Engineer: The target is a DOMON-like domain-containing protein from Sphingomonadales, possibly just one domain of it.

Its sequence: MHTLVLHPDGKPGPITAVSASVEPTADGGTAEFRLHGEIGKIKVPEHAASMREDFLWKTTCFEIFWQPDGGDWYREFNLSPSSKWACYDFDDFRLNSRDGPVRAIEVACTHSANELVLRANISSELHDPAQVALNAIVEDLDGNIQFWALAFPDGKPEFHSVVCRKLRVERGA

The starting minibinder: VTKEEDLEFMIENDLTKFEGVEDLLEEYKEEHPDATWYEEYKFRALYYRIINENPELFKGFKI

Structure prediction before any mutation:
Amino acid sequence: MHTLVLHPDGKPGPITAVSASVEPTADGGTAEFRLHGEIGKIKVPEHAASMREDFLWKTTCFEIFWQPDGGDWYREFNLSPSSKWACYDFDDFRLNSRDGPVRAIEVACTHSANELVLRANISSELHDPAQVALNAIVEDLDGNIQFWALAFPDGKPEFHSVVCRKLRVERGA
Amino acid sequence: VTKEEDLEFMIENDLTKFEGVEDLLEEYKEEHPDATWYEEYKFRALYYRIINENPELFKGFKI
């Protein structure tokens, strides 16, 4: 598990700590995200059927950016507590966005008063070694949004920046 | 948010004259030249929610 940092832009919210991990698998990868804080004070999308949906980042949502070594292209996953998901491929920084290939994404999300845990099993071809970013977007009940990542570039919380891709992932490393 | 609340919001803000989210955002930025990245983010998030909740009202609207 890796500790995410809160971006200074935006208002502090009810979540006090965020951690995340990702592990490559033969079929793609597994991920886990944990929010610690007052879960009753954030918006948690209601459980729904697993399906692809755009703009999940409009509310509480988790993200994985996966950039295989040796090129500029990368894959973005959006994972909702609702079990809805998205996947996009880019040729370079925000360039030529298109739906990425996914055979399946299974999301399990549970929460208590103090903790939310999201686990995902991703069936999508993911090439390693790779540089990876792990992000959380949290909307509170007042509509304020907090942005969490492994690291941020200076200025706005640009999740597509390579600066955020602090995690190296390699099978059998 | 109910459909009635979303419709009232649209009427109050005269949003039906716009063809898409990018058009709406450009109007917002012209009226709020000091808007930060955070305020633009919240603007987009709001309208994508309204559109997702009211697809019949936004048929043909650019996303």

Where do they meet?

Analyst: The target's site includes W57 and K58 in a helix, I145 and F147 in a strand, and loop residues F55, K156 and P157. The binder covers it with helix 3, using W37, Y38, Y41, R44, A45, Y48 and R49, plus I63 in its terminal loop. All structures and binding effects here are computed, not measured.

Engineer: Each step is compared with the baseline, the best design so far. How does binding shift, if at all, with the binder mutation Y41I?

Analyst: It is predicted to shift far downward. Y41 lies against the target's W57, I145 and F147 and hydrogen-bonds to the W57 backbone. With isoleucine, no reliable bound structure emerges. A short, branched side chain probably cannot replace the broad ring.

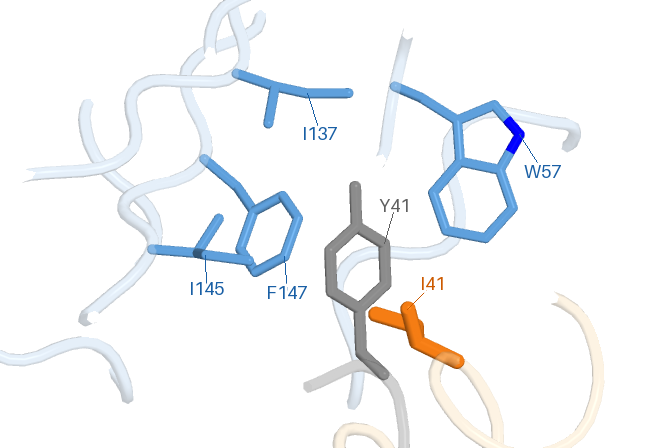
Y41I, with the old side chain in gray, the new one in orange, and target residues W57, I137, I145 and F147 in blue. Only one of the repeated predictions is pictured each time, with dashes for its possible hydrogen bonds; the text goes by what most predictions agree on, which may be fewer bonds.

Engineer: Up, down or flat: how does N52E affect binding?

Analyst: Up, in the prediction. On helix 3, N52 only grazes the target's E53, D54 and K58. Glutamate forms a salt bridge with K58, which apparently outweighs having the negative E53 nearby. N52E joins the baseline.

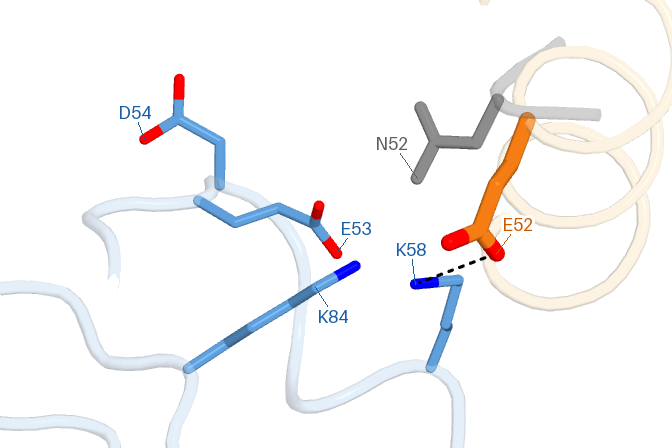
N52E beside target residues E53, D54, K58 and K84.

Engineer: Verdict on D6V?

Analyst: Strongly beneficial, as modelled, and it is carried forward. Neither residue at this helix 1 position keeps contact with the target, although the binder's K42 now rests against target I145. Valine may help the binder's own fold, but the contacts do not explain so large a gain.

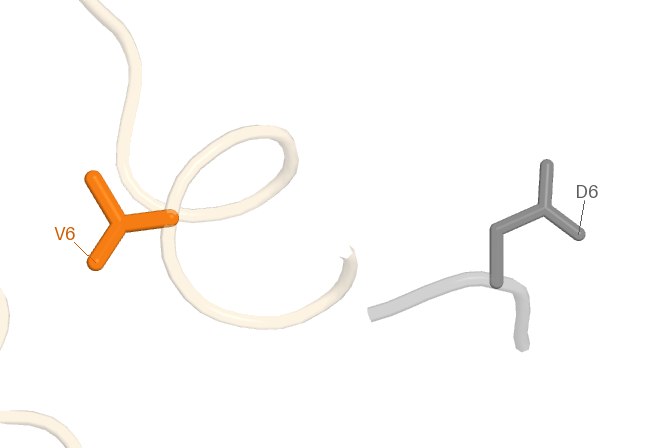
D6V, with the old binder laid onto the new pose and no target residue near enough to draw.

Engineer: Does binding shift with Y48Q?

Analyst: It is expected to shift downward. Y48 touches the target's F55 and W57, while glutamine reaches only F55. The binder's K42 also loses its contact with target I145 and a hydrogen bond to the G143 backbone. A polar amide probably suits this aromatic patch poorly, and Y48 stays.

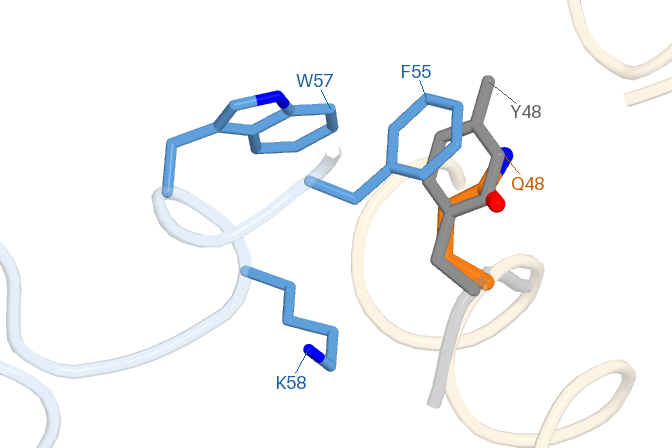
Y48Q with target residues F55, W57 and K58.

Engineer: Up, down or flat for I63L?

Analyst: Flat, by prediction. Both side chains lean on the target's F55 from the end of the binder. Their matching size and similar hydrophobicity likely make them interchangeable here. The baseline keeps I63.

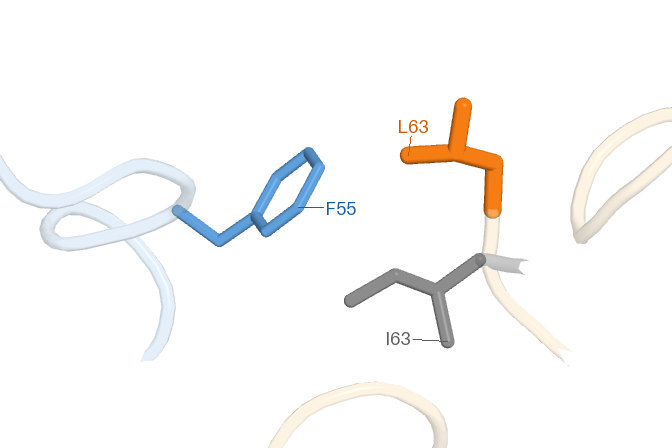
I63L next to target residue F55.

Engineer: What is the verdict on W37F with K42L?

Analyst: Detrimental to predicted binding, so neither is kept. W37 spans the target's D9, F147, K156 and P157, whereas the smaller phenylalanine retains only K156 and P157. Leucine at 42 still meets target I145 but has no amine to hydrogen-bond with the G143 backbone. Either loss, or both, could be responsible.

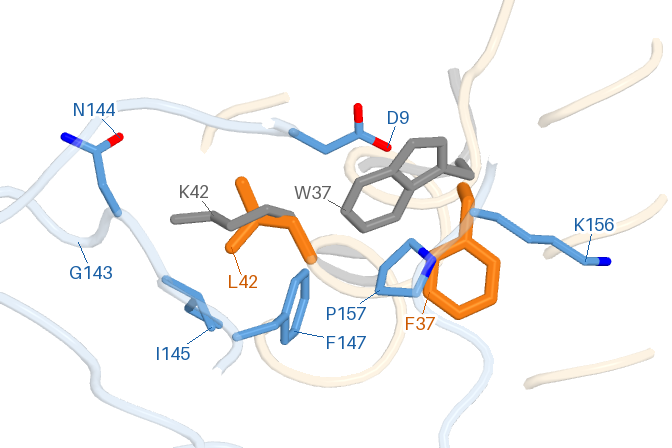
W37F and K42L among target residues including D9, G143, I145, F147, K156 and P157.

Engineer: How does binding shift, if at all, with V1M and R49K?

Analyst: It shifts upward in the prediction, and both enter the baseline. Position 1 has no lasting target contact either way. Lysine at 49 keeps arginine's salt bridge to target E139 and remains near the positive K43, but rests against K58 where arginine hydrogen-bonds to its backbone. These small differences do not clearly explain the gain, and neither mutation can be credited alone.

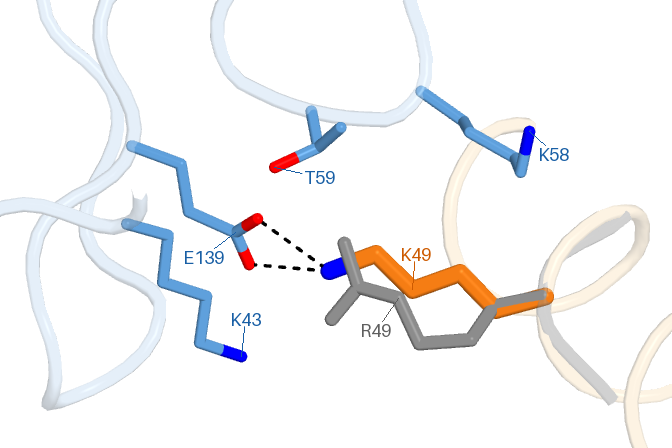
R49K with target residues K43, K58, T59 and E139.

Engineer: Y48V plus K49D: up, down or flat?

Analyst: Down, as computed. Valine touches the target's F55 and K58 instead of F55 and W57. Aspartate reverses the charge at 49, trading the salt bridge with target E139 for one with K58. The binder's K42 picks up E139, and its E52 is no longer close to target E53, but these changes apparently do not compensate. The pair is dropped.

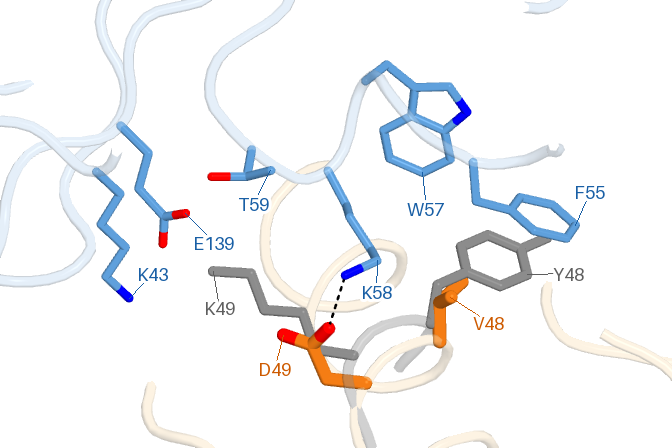
Y48V and K49D with target residues K43, F55, W57, K58, T59 and E139.

Engineer: Verdict on W37Q together with Y48W?

Analyst: Predicted to be severely detrimental. In the baseline, W37 covers the target's H7, F147, K156 and P157, and Y48 covers F55 and W57. The variant cannot be placed with confidence. Removing a large ring at 37 may cost packing, and enlarging the one at 48 may cause crowding, but the effects cannot be separated.

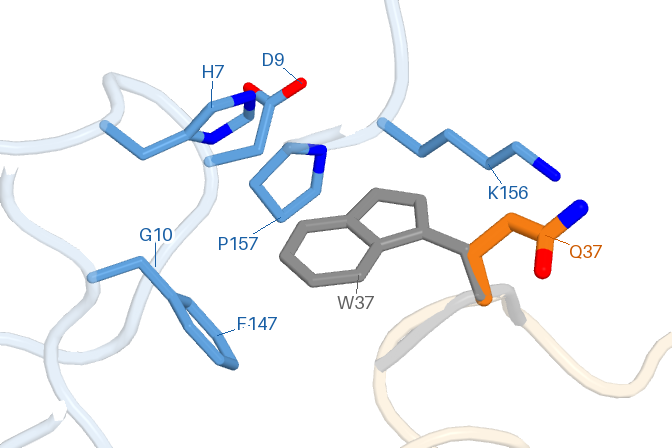
W37Q, with the variant laid onto the earlier design's pose, near target residues including H7, F147, K156 and P157.

Engineer: Is there any shift with A45K?

Analyst: Modelled binding shifts downward. Alanine touches only the target's K58. Lysine adds contact with I145, a salt bridge to E139 and a hydrogen bond to the G143 backbone, so the contacts alone do not explain the decline. Perhaps confining a long, charged side chain here costs more than it returns. A45 stays.

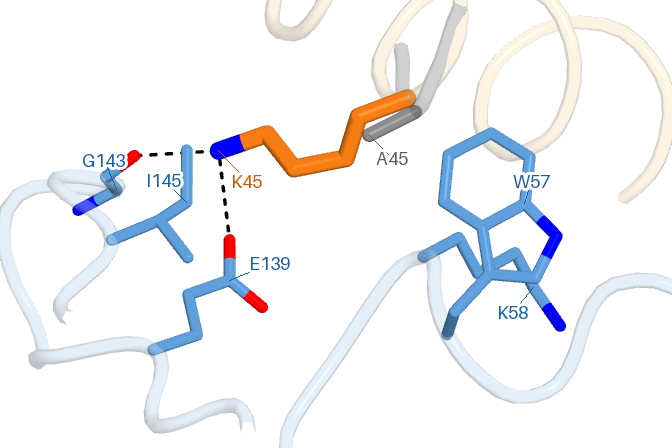
A45K with target residues W57, K58, E139, G143 and I145.

Engineer: Is I63M up, down or flat?

Analyst: Flat, as predicted binding goes. Flexible, nonpolar methionine meets the target's F55 just as isoleucine does, suggesting that this contact needs no exact shape. The baseline is unchanged.

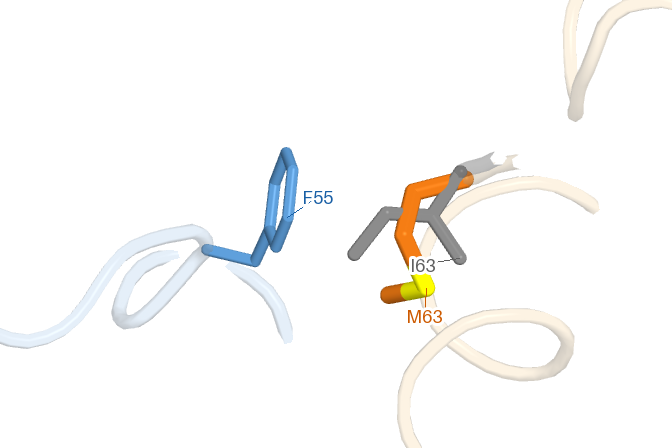
I63M beside target residue F55.

Engineer: Your verdict on Y41W with I63V?

Analyst: Neutral in the prediction, and neither is adopted. Tryptophan keeps the target's W57 and F147, gives up I145 and the backbone hydrogen bond, and reaches I137 and F159. Valine still touches target F55. The hydrophobic surface around position 41 seems able to accept a larger ring.

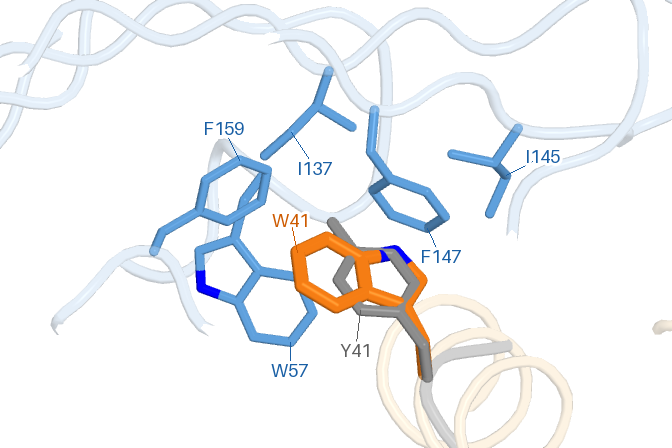
Y41W with target residues W57, I137, I145, F147 and F159.

Engineer: How does binding shift, if at all, with E4D and Y41F?

Analyst: It is not expected to shift appreciably, so the baseline stands. Position 4, in helix 1, has no persistent target contact with either acid. Phenylalanine lacks the hydroxyl for bonding to the target's W57 backbone, but its ring still meets W57, I145 and F147 and adds I137.

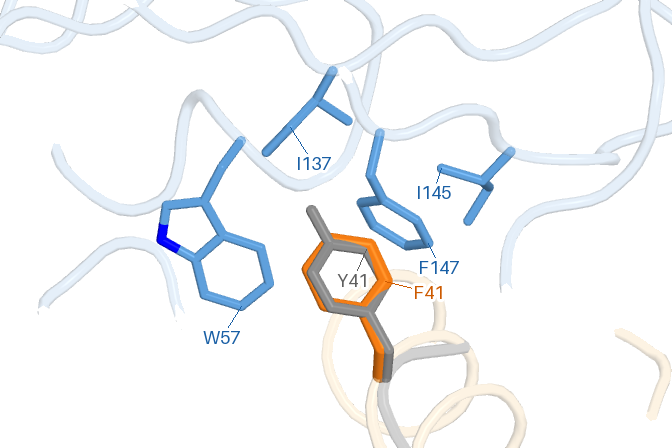
Y41F with target residues W57, I137, I145 and F147.

Engineer: Up, down or flat with Y41L?

Analyst: Far down, by prediction. Tyrosine's fit against the target's W57, I145 and F147 gives way to an uncertain placement of the binder. Since leucine fares like isoleucine, hydrophobicity alone appears insufficient at 41.

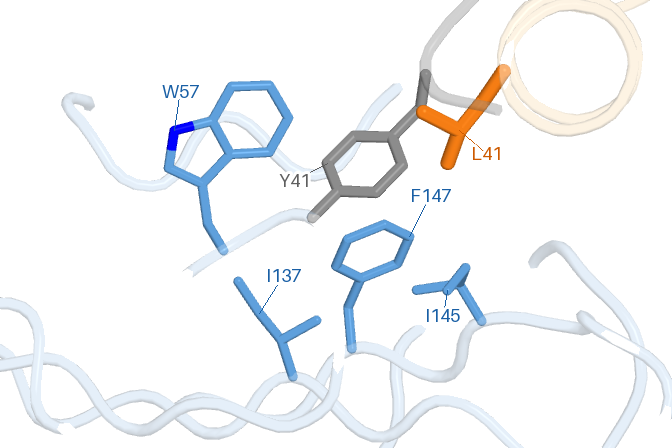
Y41L with target residues W57, I137, I145 and F147.

Engineer: Verdict on Y41F by itself?

Analyst: Neutral, as modelled. The hydrogen bond again disappears while the ring sits against the target's W57, I137, I145 and F147. This step isolates the hydroxyl and suggests that it matters much less than the aromatic ring. Y41 remains in the baseline.

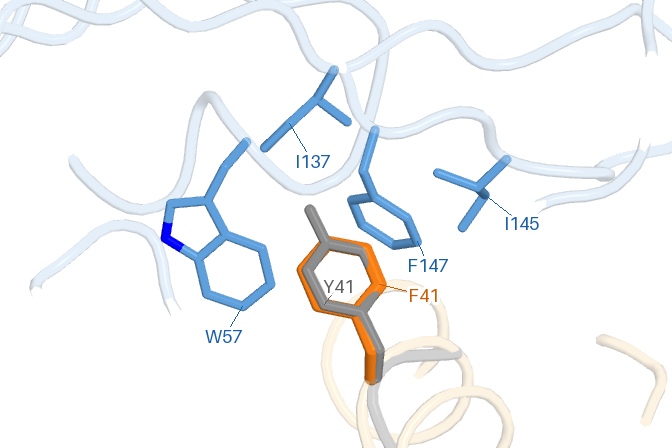
Y41F among target residues W57, I137, I145 and F147.

Engineer: Does binding shift with Y48E and K49R?

Analyst: Computed binding shifts sharply downward. The baseline has Y48 on the target's F55 and W57, and K49 paired with E139, but the variant has no dependable bound arrangement. Earlier baselines accommodate arginine at 49, so a charge against the aromatic patch is the likelier cause, though it is not tested alone.

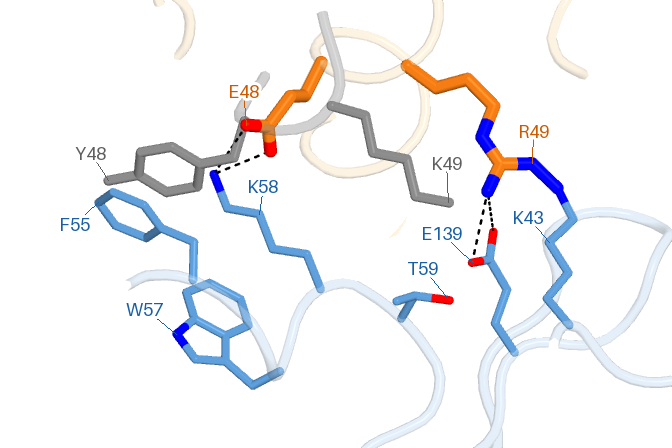
Y48E and K49R with target residues K43, F55, W57, K58, T59 and E139.

Engineer: A45W with Y48M: up, down or flat?

Analyst: Steeply down, in the prediction. A45 normally tucks against the target's K58, with Y48 on F55 and W57, and the variant gives no trustworthy complex to compare. Tryptophan may be too bulky for alanine's space, although methionine could also contribute. Neither is kept.

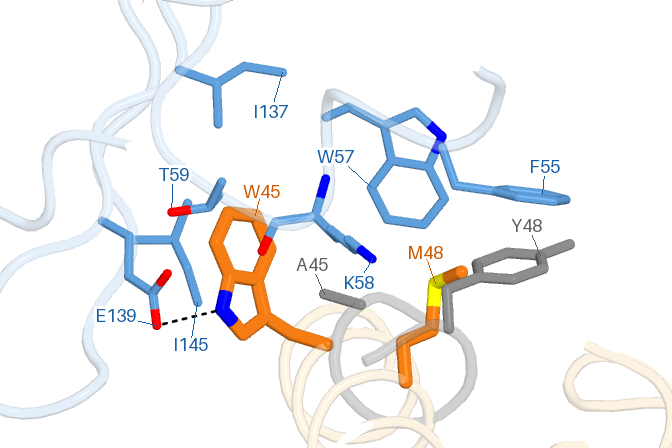
A45W and Y48M near target residues including F55, W57, K58, E139 and I145.

Engineer: Verdict on Y48V alone?

Analyst: Predicted to be neutral, so Y48 stays. Valine keeps the target's F55 and exchanges W57 for K58, which the binder's E52 now also leans on. A ring therefore seems optional at 48 if nonpolar packing remains. This also points to K49D as the likely liability in the earlier pair with Y48V.

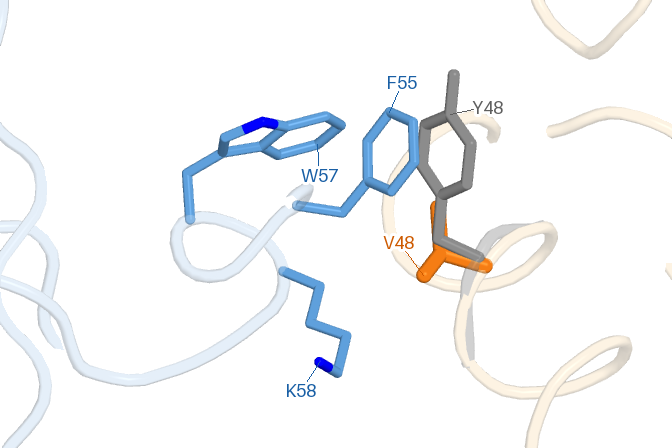
Y48V with target residues F55, W57 and K58.

Engineer: Which design comes out best overall?

Analyst: The one carrying V1M, D6V, R49K and N52E. It is predicted to bind far better than the start, with a confidently modelled interface.

Its sequence: MTKEEVLEFMIENDLTKFEGVEDLLEEYKEEHPDATWYEEYKFRALYYKIIEENPELFKGFKI

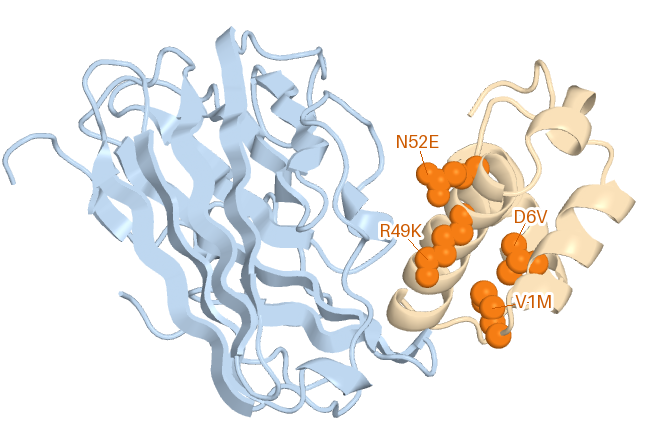
The whole final complex, with the target in pale blue, the binder in pale orange, and side chains that differ from the start as orange spheres.

Engineer: What does this target want from a binder?

Analyst: The predictions favor an aromatic face on helix 3. Binder position 41 needs a ring against the target's W57 and F147: tyrosine, phenylalanine and apparently tryptophan all serve. W37 is worth retaining, though it is only changed in pairs. Y38 and R44 also contact the target but are never varied. Position 48 accepts tyrosine or valine against target F55, and position 63 tolerates several nonpolar side chains.

Around that face, the predictions favor a small alanine at 45, a positive residue at 49 facing target E139, and glutamate at 52 facing target K58. Away from the interface, they strongly favor valine over aspartate at 6. They argue against leucine or isoleucine at 41, long or bulky residues at 45, glutamine and probably glutamate at 48, and probably aspartate at 49.